The target is the chromosome (plasmid) partitioning protein ParA from Aeromonas.

Target sequence: MSKGKVVLFATQKGGTGKSTIVLNVGHALNKRGVKVAIVDSDAQATAFSFYSQRRITMNEAELEGFDMSFPEVAMISSGAPYRKQLSRIAEFFDVIIIDTKGEFEQFQHDLLRMSDYVISPIQASEFDLEPTKLVRDAVLHENTQRDPDEQLGLSYVMSKVNPSANSTKHISRLVGEMECHIMSHHIRSADVVSAISGLGFTILDAAENTSLINQVVNKRRHSSERASFDRDQVLDIANNVNLIADELMERLK

Starting minibinder sequence: MDRLIRIKFGNITLYSYIDEDDDNETIDEILEQIREQMIRALSPNITEKEEKHIDETVEKYRKELK

Co-folded model of the target and the binder:
């Protein structure tokens, strides 16, 4: 029986928006009927906090009938044998997304050894090539230990992109010189993404009904702080998230 | 033989293993850690019904594993 694919989100540098990408891509896969588990590797997990808030938000009267479906959010207890736990979880899901906290340390290397694919977010506005290479080097090292038909995949994905195309072209060229794949689509900086995340929404929720999500956010704001979500921007960001999810599924084949 | 523990509320699930060679004191410590992790994952919005269900599920595993 085929087991679910383990996708590790890992980076050497904090502040890349990794958890935001995990939640949005995981949600995009879930909306396509993929059985997804988002696994936090540490009890301090952002995914648990996000879903706990989403559960509270679901009770808003305005959201009656709104599709609040979401991936399963799983915790692996600390100190347990991670390989056995991940193997058993993989029997229940099509895709297991592991979100790690912090920088690349021995624990993240152990998780890498148990993975089928690595997604490494890179922040376009604070790009640093040398930390980026460390993730590549870890994947290359692991692949020296694996059979050719079991090679660990790696893709970089840009986050917090300024709409200007110049920095994305530069970063794409540098990643290409590393002989590494970078996703064709990226997640740009936008106030809407951070504004909705604290209520347990992804950009896909805002794309489903932008005015409703804007209304729910603004209930909690002083009139001088009200957000006005640009529907075209919301749909553009959501489309990029969906295209990243598509590209990931294609590479997991 | 190792046992997989699964405690599920909505879309939140905790997974853990108990080694078949673990003694009762170790099993009790693992089960308490599982309880605490699940309660924390649902906080601050855990209901009395949810907390009772966690406690009942942990006690079920305690009886089965000992």
């Amino acid at each position: 029986m085929s087991k679910g694919k383990v996708v590790l989100f890992a980076t050497q540098k904090g502040g890349t928006g990794k958890s935001t990408i995990v939640l949005n891509v995981g949600h995009a896969l879930n909306k396509r009927g993929v059985k997804v588990a988002i696994v936090d590797s540490d009890a301090q997990a952002t995914a648990f906090s996000f879903y706990s808030q989403r559960r509270i938000t679901m009770n808003e009267a305005e959201l009656e009938g709104f599709d609040m479906s979401f991936p399963e959010v799983a915790m692996i207890s600390s100190g347990a044998p991670y390989r056995k736990q991940l193997s058993r979880i993989a029997e229940f899901f099509d895709v297991i997304i592991i979100d790690t906290k912090g920088e690349f340390e021995q624990f993240q290397h152990d998780l890498l050894r148990m993975s089928d694919y690595v997604i490494s977010p890179i922040q376009a506005s604070e790009f640093d090539l040398e930390p980026t290479k460390l993730v590549r080097d870890a994947v290359l090292h692991e692949n020296t230990q694996r059979d050719p038909d079991e090679q660990l995949g790696l893709s970089y994905v840009m986050s917090k992109v300024n709409p200007s195309a110049n920095s994305t072209k530069h970063i794409s060229r540098l990643v290409g010189e590393m002989e590494c794949h970078i996703m064709s689509h990226h997640i740009r900086s936008a106030d809407v993404v951070s504004a909705i995340s604290g209520l347990g929404f992804t950009i896909l929720d805002a794309a489903e009904n932008t005015s409703l999500i804007n209304q729910v956010v603004n209930k909690r704001r002083h009139s001088s702080e009200r957000a006005s979500f640009d529907r075209d921007q919301v749909l553009d960001i959501a489309n990029n998230v969906n295209l990243i999810a598509d590209e990931l599924m294609e590479r997991l084949k | 033989m190792d046992r997989l523990i699964r405690i599920k509320f909505g879309n939140i699930t905790l997974y853990s293993y108990i080694d078949e060679d673990d003694d009762n004191e170790t099993i009790d410590e693992i089960l308490e850690q599982i309880r605490e992790q699940m309660i924390r994952a649902l906080s601050p919005n855990i209901t009395e019904k949810e907390e009772k269900h966690i406690d009942e599920t942990v006690e079920k595993y305690r009886k089965e594993l000992k």

All structures and effects on binding described here are computed, not measured.

The binder is altered by Asn11Ser, and its predicted grip on the target loosens. In the starting design, this loop asparagine rests against target Tyr51 and hydrogen-bonds to the backbone of target Phe70, Pro71 and Val73. Serine may be too short to do the same, but the mutant cannot be placed reliably. The starting design remains the current lead.

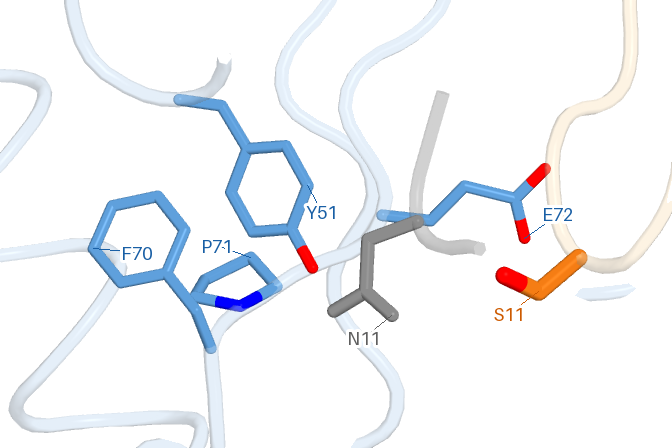
Asn11Ser overlaid on the starting pose, with the old side chain gray, the new one orange, and target Tyr51, Phe70, Pro71 and Glu72 blue. Throughout, dashed lines are the polar contacts of just the one model drawn; the text goes by what most predictions agree on, which may be fewer bonds.

With Leu14Met/Tyr15Asn/Leu42Glu/Ile46Ala in place, the target is predicted to be engaged far worse than by the current lead. On the binder's second strand, Leu14 touches target Met75, and Tyr15 covers target Ala74 and Ile89. Asparagine probably suits that nonpolar patch poorly, though no dependable model of the complex emerges.

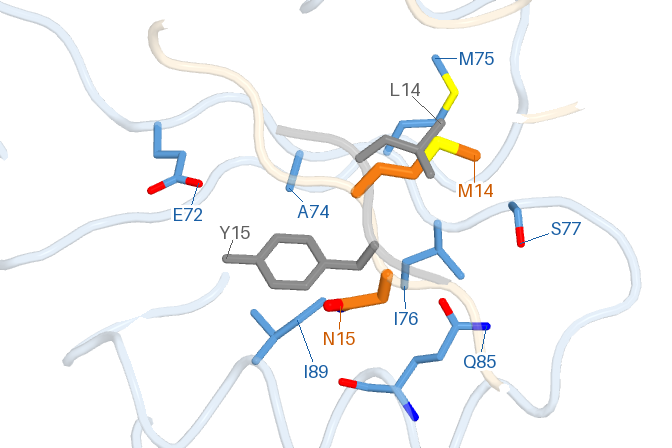
Tyr15Asn and Leu14Met overlaid on the earlier pose, near target Ala74, Met75 and Ile89.

When you put Ile12Val/Leu14Phe/Asn45Ser into the binder, predicted affinity rises sharply, and this mutant becomes the current lead. The strand positions keep their hydrophobic partners: target Phe48 and Tyr51 for Val12, target Met75 for Phe14. Loop residue 45 leaves target Ile56, while binder Asp19 gains a salt bridge to target Lys84. A snugger hydrophobic fit is plausible, but the contacts do not explain so large a gain.

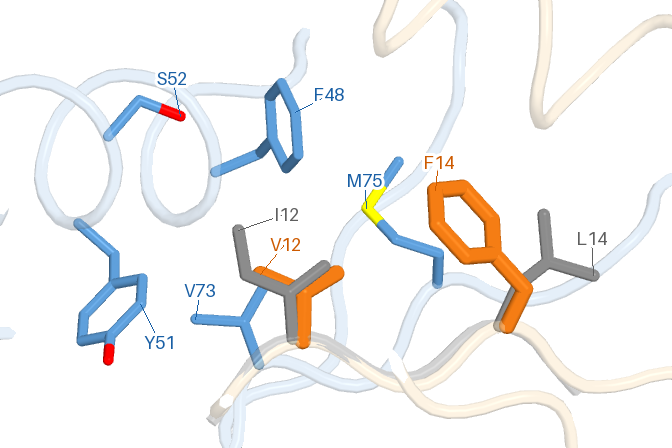
Ile12Val and Leu14Phe with target Phe48, Tyr51 and Met75.

The consequence of Asp19Arg/Ile30Leu/Ala41Ile is greatly weakened predicted binding. Arginine puts a positive charge where the binder's loop paired with target Lys84, and isoleucine adds bulk where helix residue Ala41 met target Phe48. Repulsion or crowding could be responsible, although the mutant's placement is uncertain.

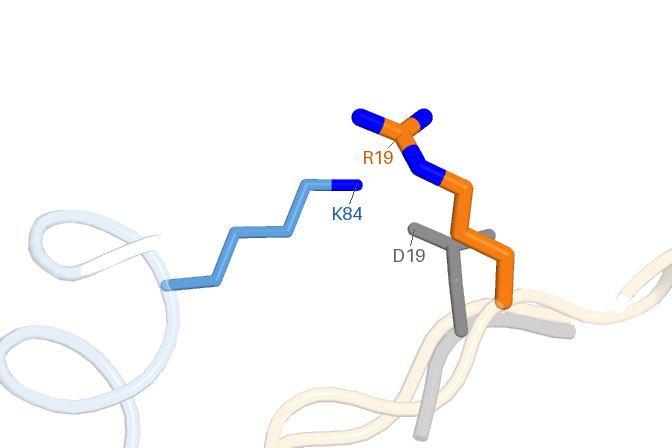
Asp19Arg overlaid on the earlier pose, beside target Lys84.

Next is Phe14Tyr/Tyr17Glu/Gln33Asp. Predicted affinity: much worsened. The changes add a hydroxyl near target Met75, remove a ring lying against target Lys84, and shorten a helix side chain that bonded to the backbone of target Gly79. The added polarity may be costly to bury, but there is no trustworthy pose to check.

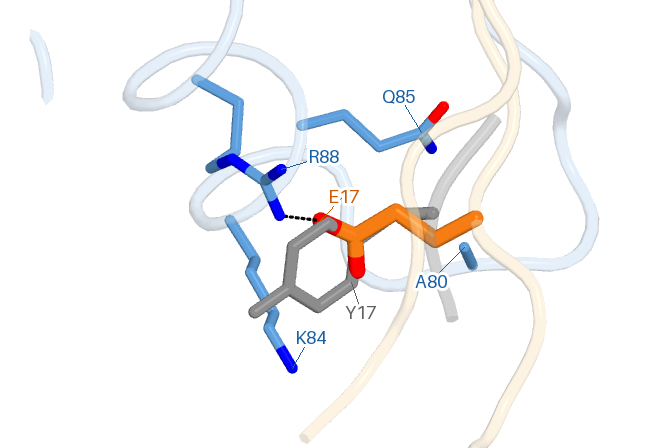
Tyr17Glu with target Ala80, Lys84, Gln85 and Arg88.

The binder receives Gly10Tyr/Asn11Ser/Tyr15His/Leu42Phe, and the computed outcome for binding is a steep decline. The new contacts cannot be established. Losing Gly10 may strain the turn into the binder's second strand, and histidine may cover target Ala74 and Ile89 less well than tyrosine does.

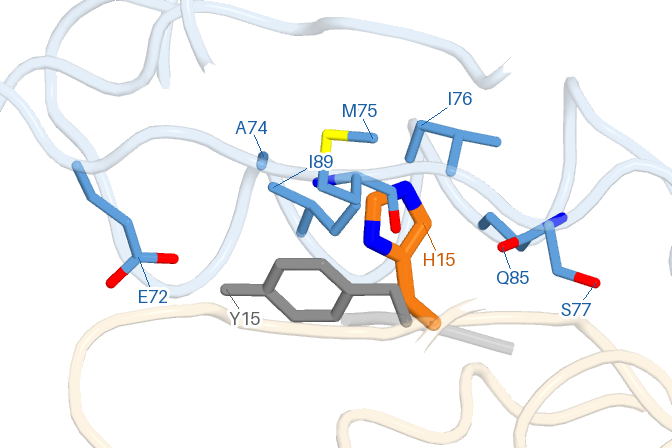
Tyr15His overlaid on the earlier pose, near target Glu72, Ala74 and Ile89.

The binder is altered by Thr13Ala/Tyr17Leu/Gln33Glu/Gln37Asn. Its predicted grip tightens, making this the current lead. Binder Ala13 gives up a hydrogen bond to target Glu72 but keeps the backbone pairing with target Val73 and Met75. Binder Leu17 extends the packing from target Lys84 to Gln85 and Arg88. On the binder's first helix, Glu33 bonds to target Ser78 instead of Gly79, and Asn37 trades bonds to target Asp42 and Ile76 for contact with Met75. Any of these could contribute.

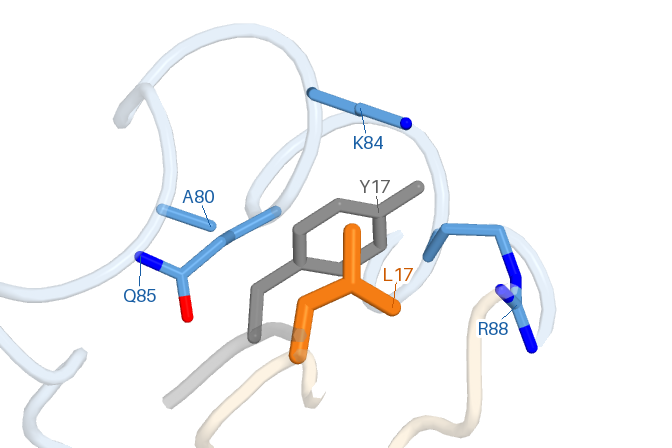
Tyr17Leu with target Ala80, Lys84, Gln85 and Arg88.

With Phe9Leu/Gly10His/Ser16Asn in place, modelled engagement is far worse than with the current lead, and no reliable pose is found. Beforehand, binder Phe9 and Gly10 only graze target Arg55 and Tyr51, while binder Ser16 hydrogen-bonds to target Ser77. The turn may need glycine's flexibility, though that change is not tested alone.

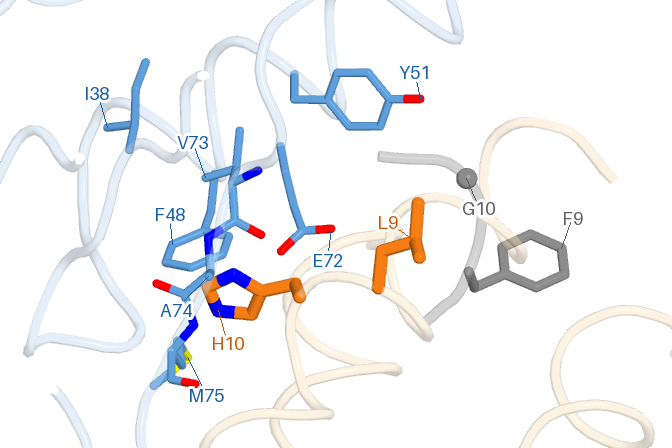
Gly10His and Phe9Leu overlaid on the earlier pose, near target Phe48, Tyr51 and Glu72.

When you put Leu4Ile/Phe9Trp/Leu42Ser into the binder, expected affinity falls steeply. On the binder's first strand, Leu4 lies against target Arg88, Ile89 and Phe92, whereas isoleucine reaches only Arg88. Binder Trp9 finds no lasting partner, and Ser42 loses a backbone bond to target Ser52 and most contact with Arg55. Thinner packing at both sites is a likely cause.

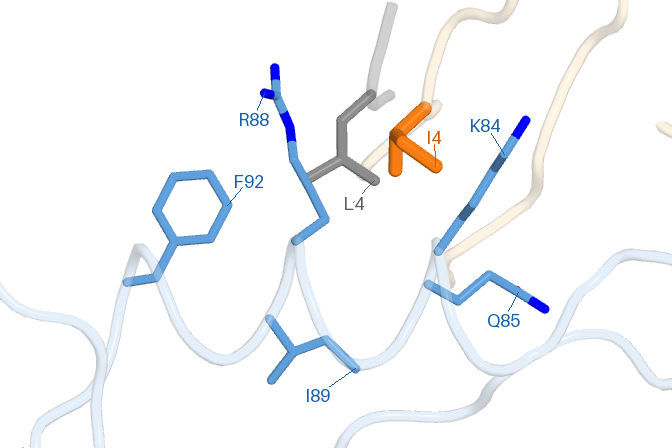
Leu4Ile with target Arg88, Ile89 and Phe92.

The consequence of Tyr15Phe/Ser16Glu/Leu42Phe/Glu50Ser is much weaker predicted binding. Binder Phe15 still covers target Ala74 and Ile89 but has no hydroxyl for target Glu72. Binder positions 15 and 16 lose their hydrogen bonds to target Ser77, Phe42 shifts to target Phe48, and the salt bridge from Glu50 to target Arg55 disappears. The new ring contacts apparently cannot offset the polar losses.

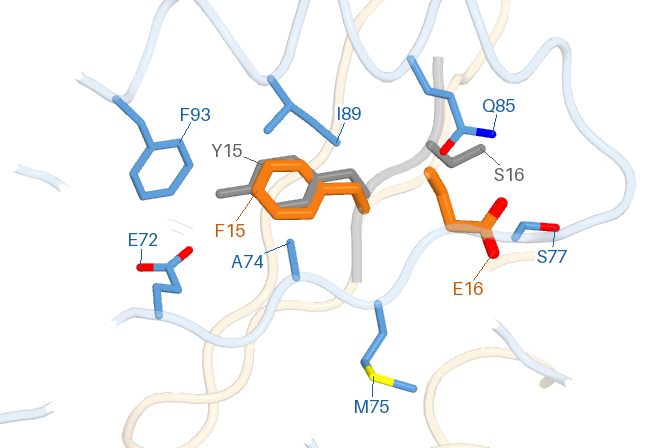
Tyr15Phe and Ser16Glu with target Glu72, Ser77, Ile89 and Phe93.

Next is Phe9Asn/Asn37Gln/Glu50His. Predicted affinity: worsened. Binder residue 37 stays against target Met75. Binder Asn9 and His50 hydrogen-bond to target Arg55, but these probably neutral partners may be poor substitutes for the salt bridge from the binder's second helix.

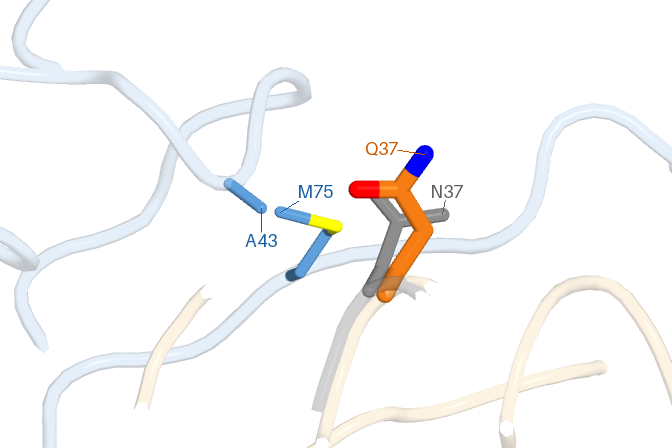
Asn37Gln with target Ala43 and Met75.

The binder receives Leu4Asp/Ser16Leu/Asn37Val/Leu42Trp, and the computed outcome for binding is a decline. Binder Asp4 loses the hydrophobic contacts with target Ile89 and Phe92, and Leu16 drops the bond to target Ser77. Binder Val37 moves to target Phe48 and Trp42 lies along target Ser52 and Arg55, seemingly without making up the difference.

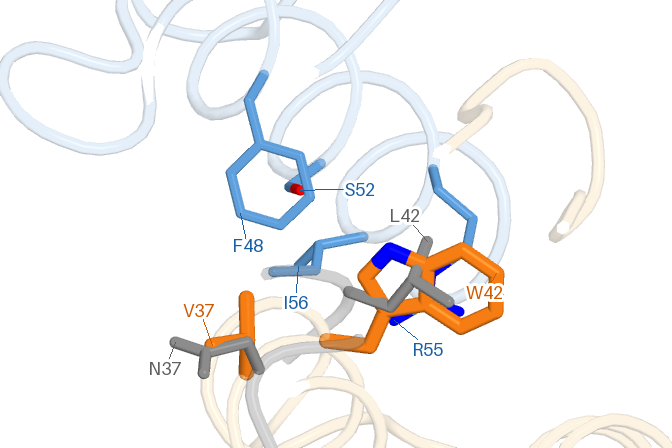
Leu42Trp and Asn37Val near target Phe48, Ser52 and Arg55, with the earlier binder overlaid on the new pose.

The binder is altered by Phe9Ile alone. Its predicted grip tightens, and the mutant becomes the current lead. Both side chains merely brush target Arg55, so direct contact does not explain the gain. Isoleucine favors strand geometry and may settle the binder's first strand. Elsewhere, binder Ala41 gains packing with target Met75, and binder Ser45 with target Ser52.

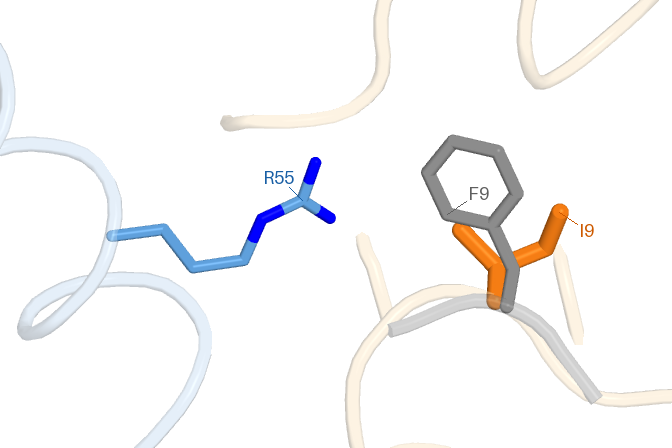
Phe9Ile beside target Arg55.

With Asn11Ser in place, the target is predicted to be engaged about as well as by the current lead, which keeps Asn11. Serine loses the bond to target Pro71 and part of the bonding to Tyr51, but still holds target Tyr51, Phe70 and Val73. The same change set the starting design back, so its cost appears to depend on the surrounding sequence.

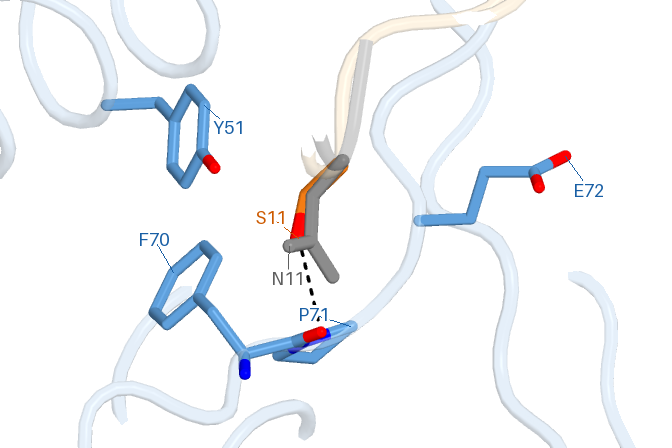
Asn11Ser with target Tyr51, Phe70, Pro71 and Glu72.

When you put Ser16Ala into the binder, predicted affinity roughly holds. This strand position loses its hydrogen bond to target Ser77, but binder Glu33 picks one up, which may compensate. The change is not carried forward.

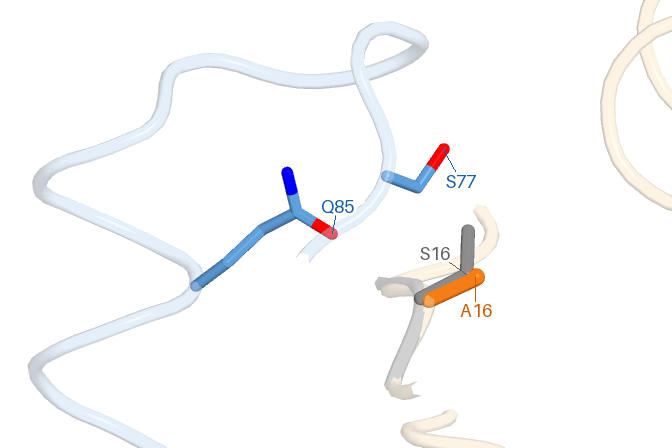
Ser16Ala with target Ser77 and Gln85.

The consequence of Val12Ala/Ala13Ile/Glu33Ala/Arg40Met is greatly weakened predicted binding. The changed strand residues keep their partners, but helix residue 33 lets go of target Ser77 and Ser78, and residue 40 of target Ala43 and Gln44. Binder Tyr15 also loses target Glu72. Strand pairing alone seems insufficient without this support.

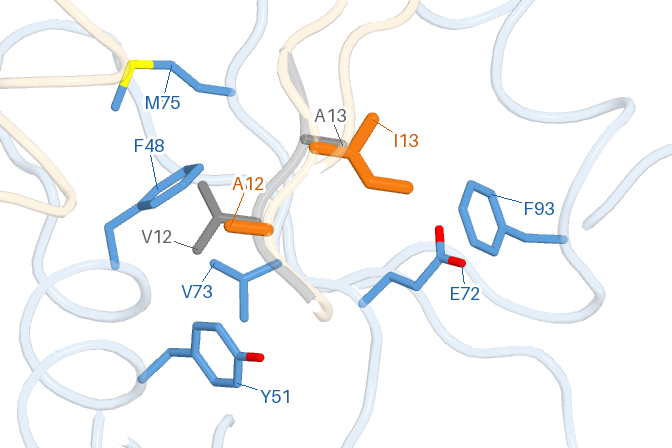
Ala13Ile and Val12Ala with target Phe48, Tyr51, Glu72 and Met75.

Next is Tyr15Trp/Ser16Arg/Leu42Lys/Pro44Leu. Predicted affinity: worsened. Binder Trp15 extends to target Phe92 and Phe93, Arg16 reaches target Gly79 and Ala80, and loop residue 44 moves from target Ile56 to Phe48. However, binder Lys42 loses target Ser52, and binder Phe14 loses target Ile76 and Ser77. The larger side chains may gain contacts at their neighbors' expense.

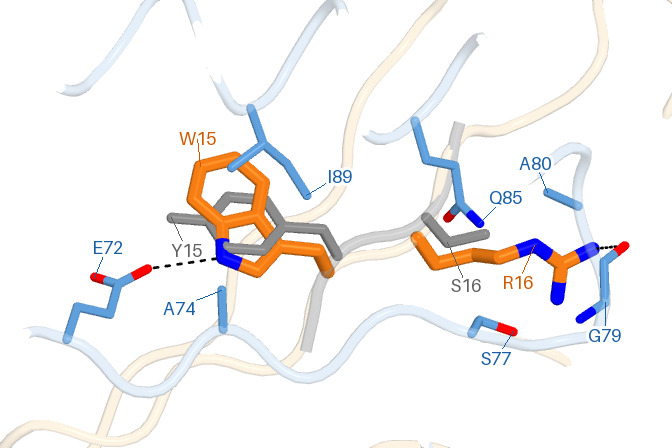
Tyr15Trp and Ser16Arg with target Glu72, Ser77, Gly79 and Ile89.

The best design carries Phe9Ile/Ile12Val/Thr13Ala/Leu14Phe/Tyr17Leu/Gln33Glu/Gln37Asn/Asn45Ser. Its interface is modelled with confidence, and it is predicted to bind far better than the starting design.

Final sequence: MDRLIRIKIGNVAFYSLIDEDDDNETIDEILEEIRENMIRALSPSITEKEEKHIDETVEKYRKELK

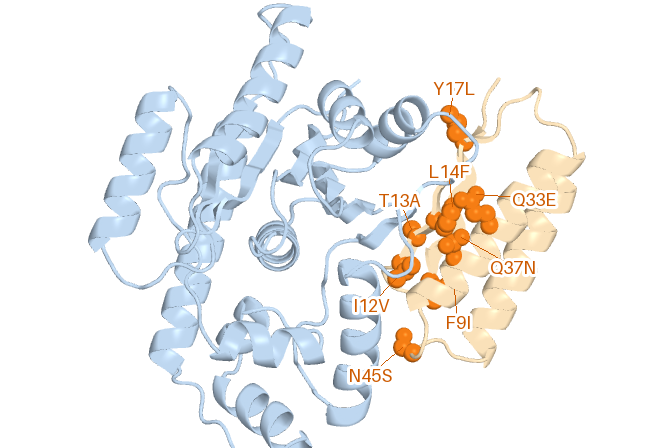
The final complex, with the target pale blue, the binder pale orange, and side chains that differ from the start as orange spheres.

The predictions favor a binder whose residues 11 to 15 pair, backbone to backbone, with target Val73, Met75 and Ser77. Hydrophobic side chains surround that pairing: Val12 against target Phe48 and Tyr51, Phe14 over target Met75, Leu17 along target Lys84, Gln85 and Arg88, and Leu4 against target Ile89 and Phe92. Tyrosine suits binder position 15, offering a ring to target Ala74 and Ile89 and a hydrogen bond to Glu72. Glutamates at binder positions 33 and 50 serve target Ser78 and Arg55, respectively. In the best design, position 9 prefers isoleucine to phenylalanine, and Ser11 and Ala16 are each tolerated.

The predictions disfavor mutants that replace binder Leu4, Gly10, Tyr15, Leu42 or Glu50, or that turn Asp19 positive near target Lys84. Those changes always come with others, so they are cautions rather than isolated effects.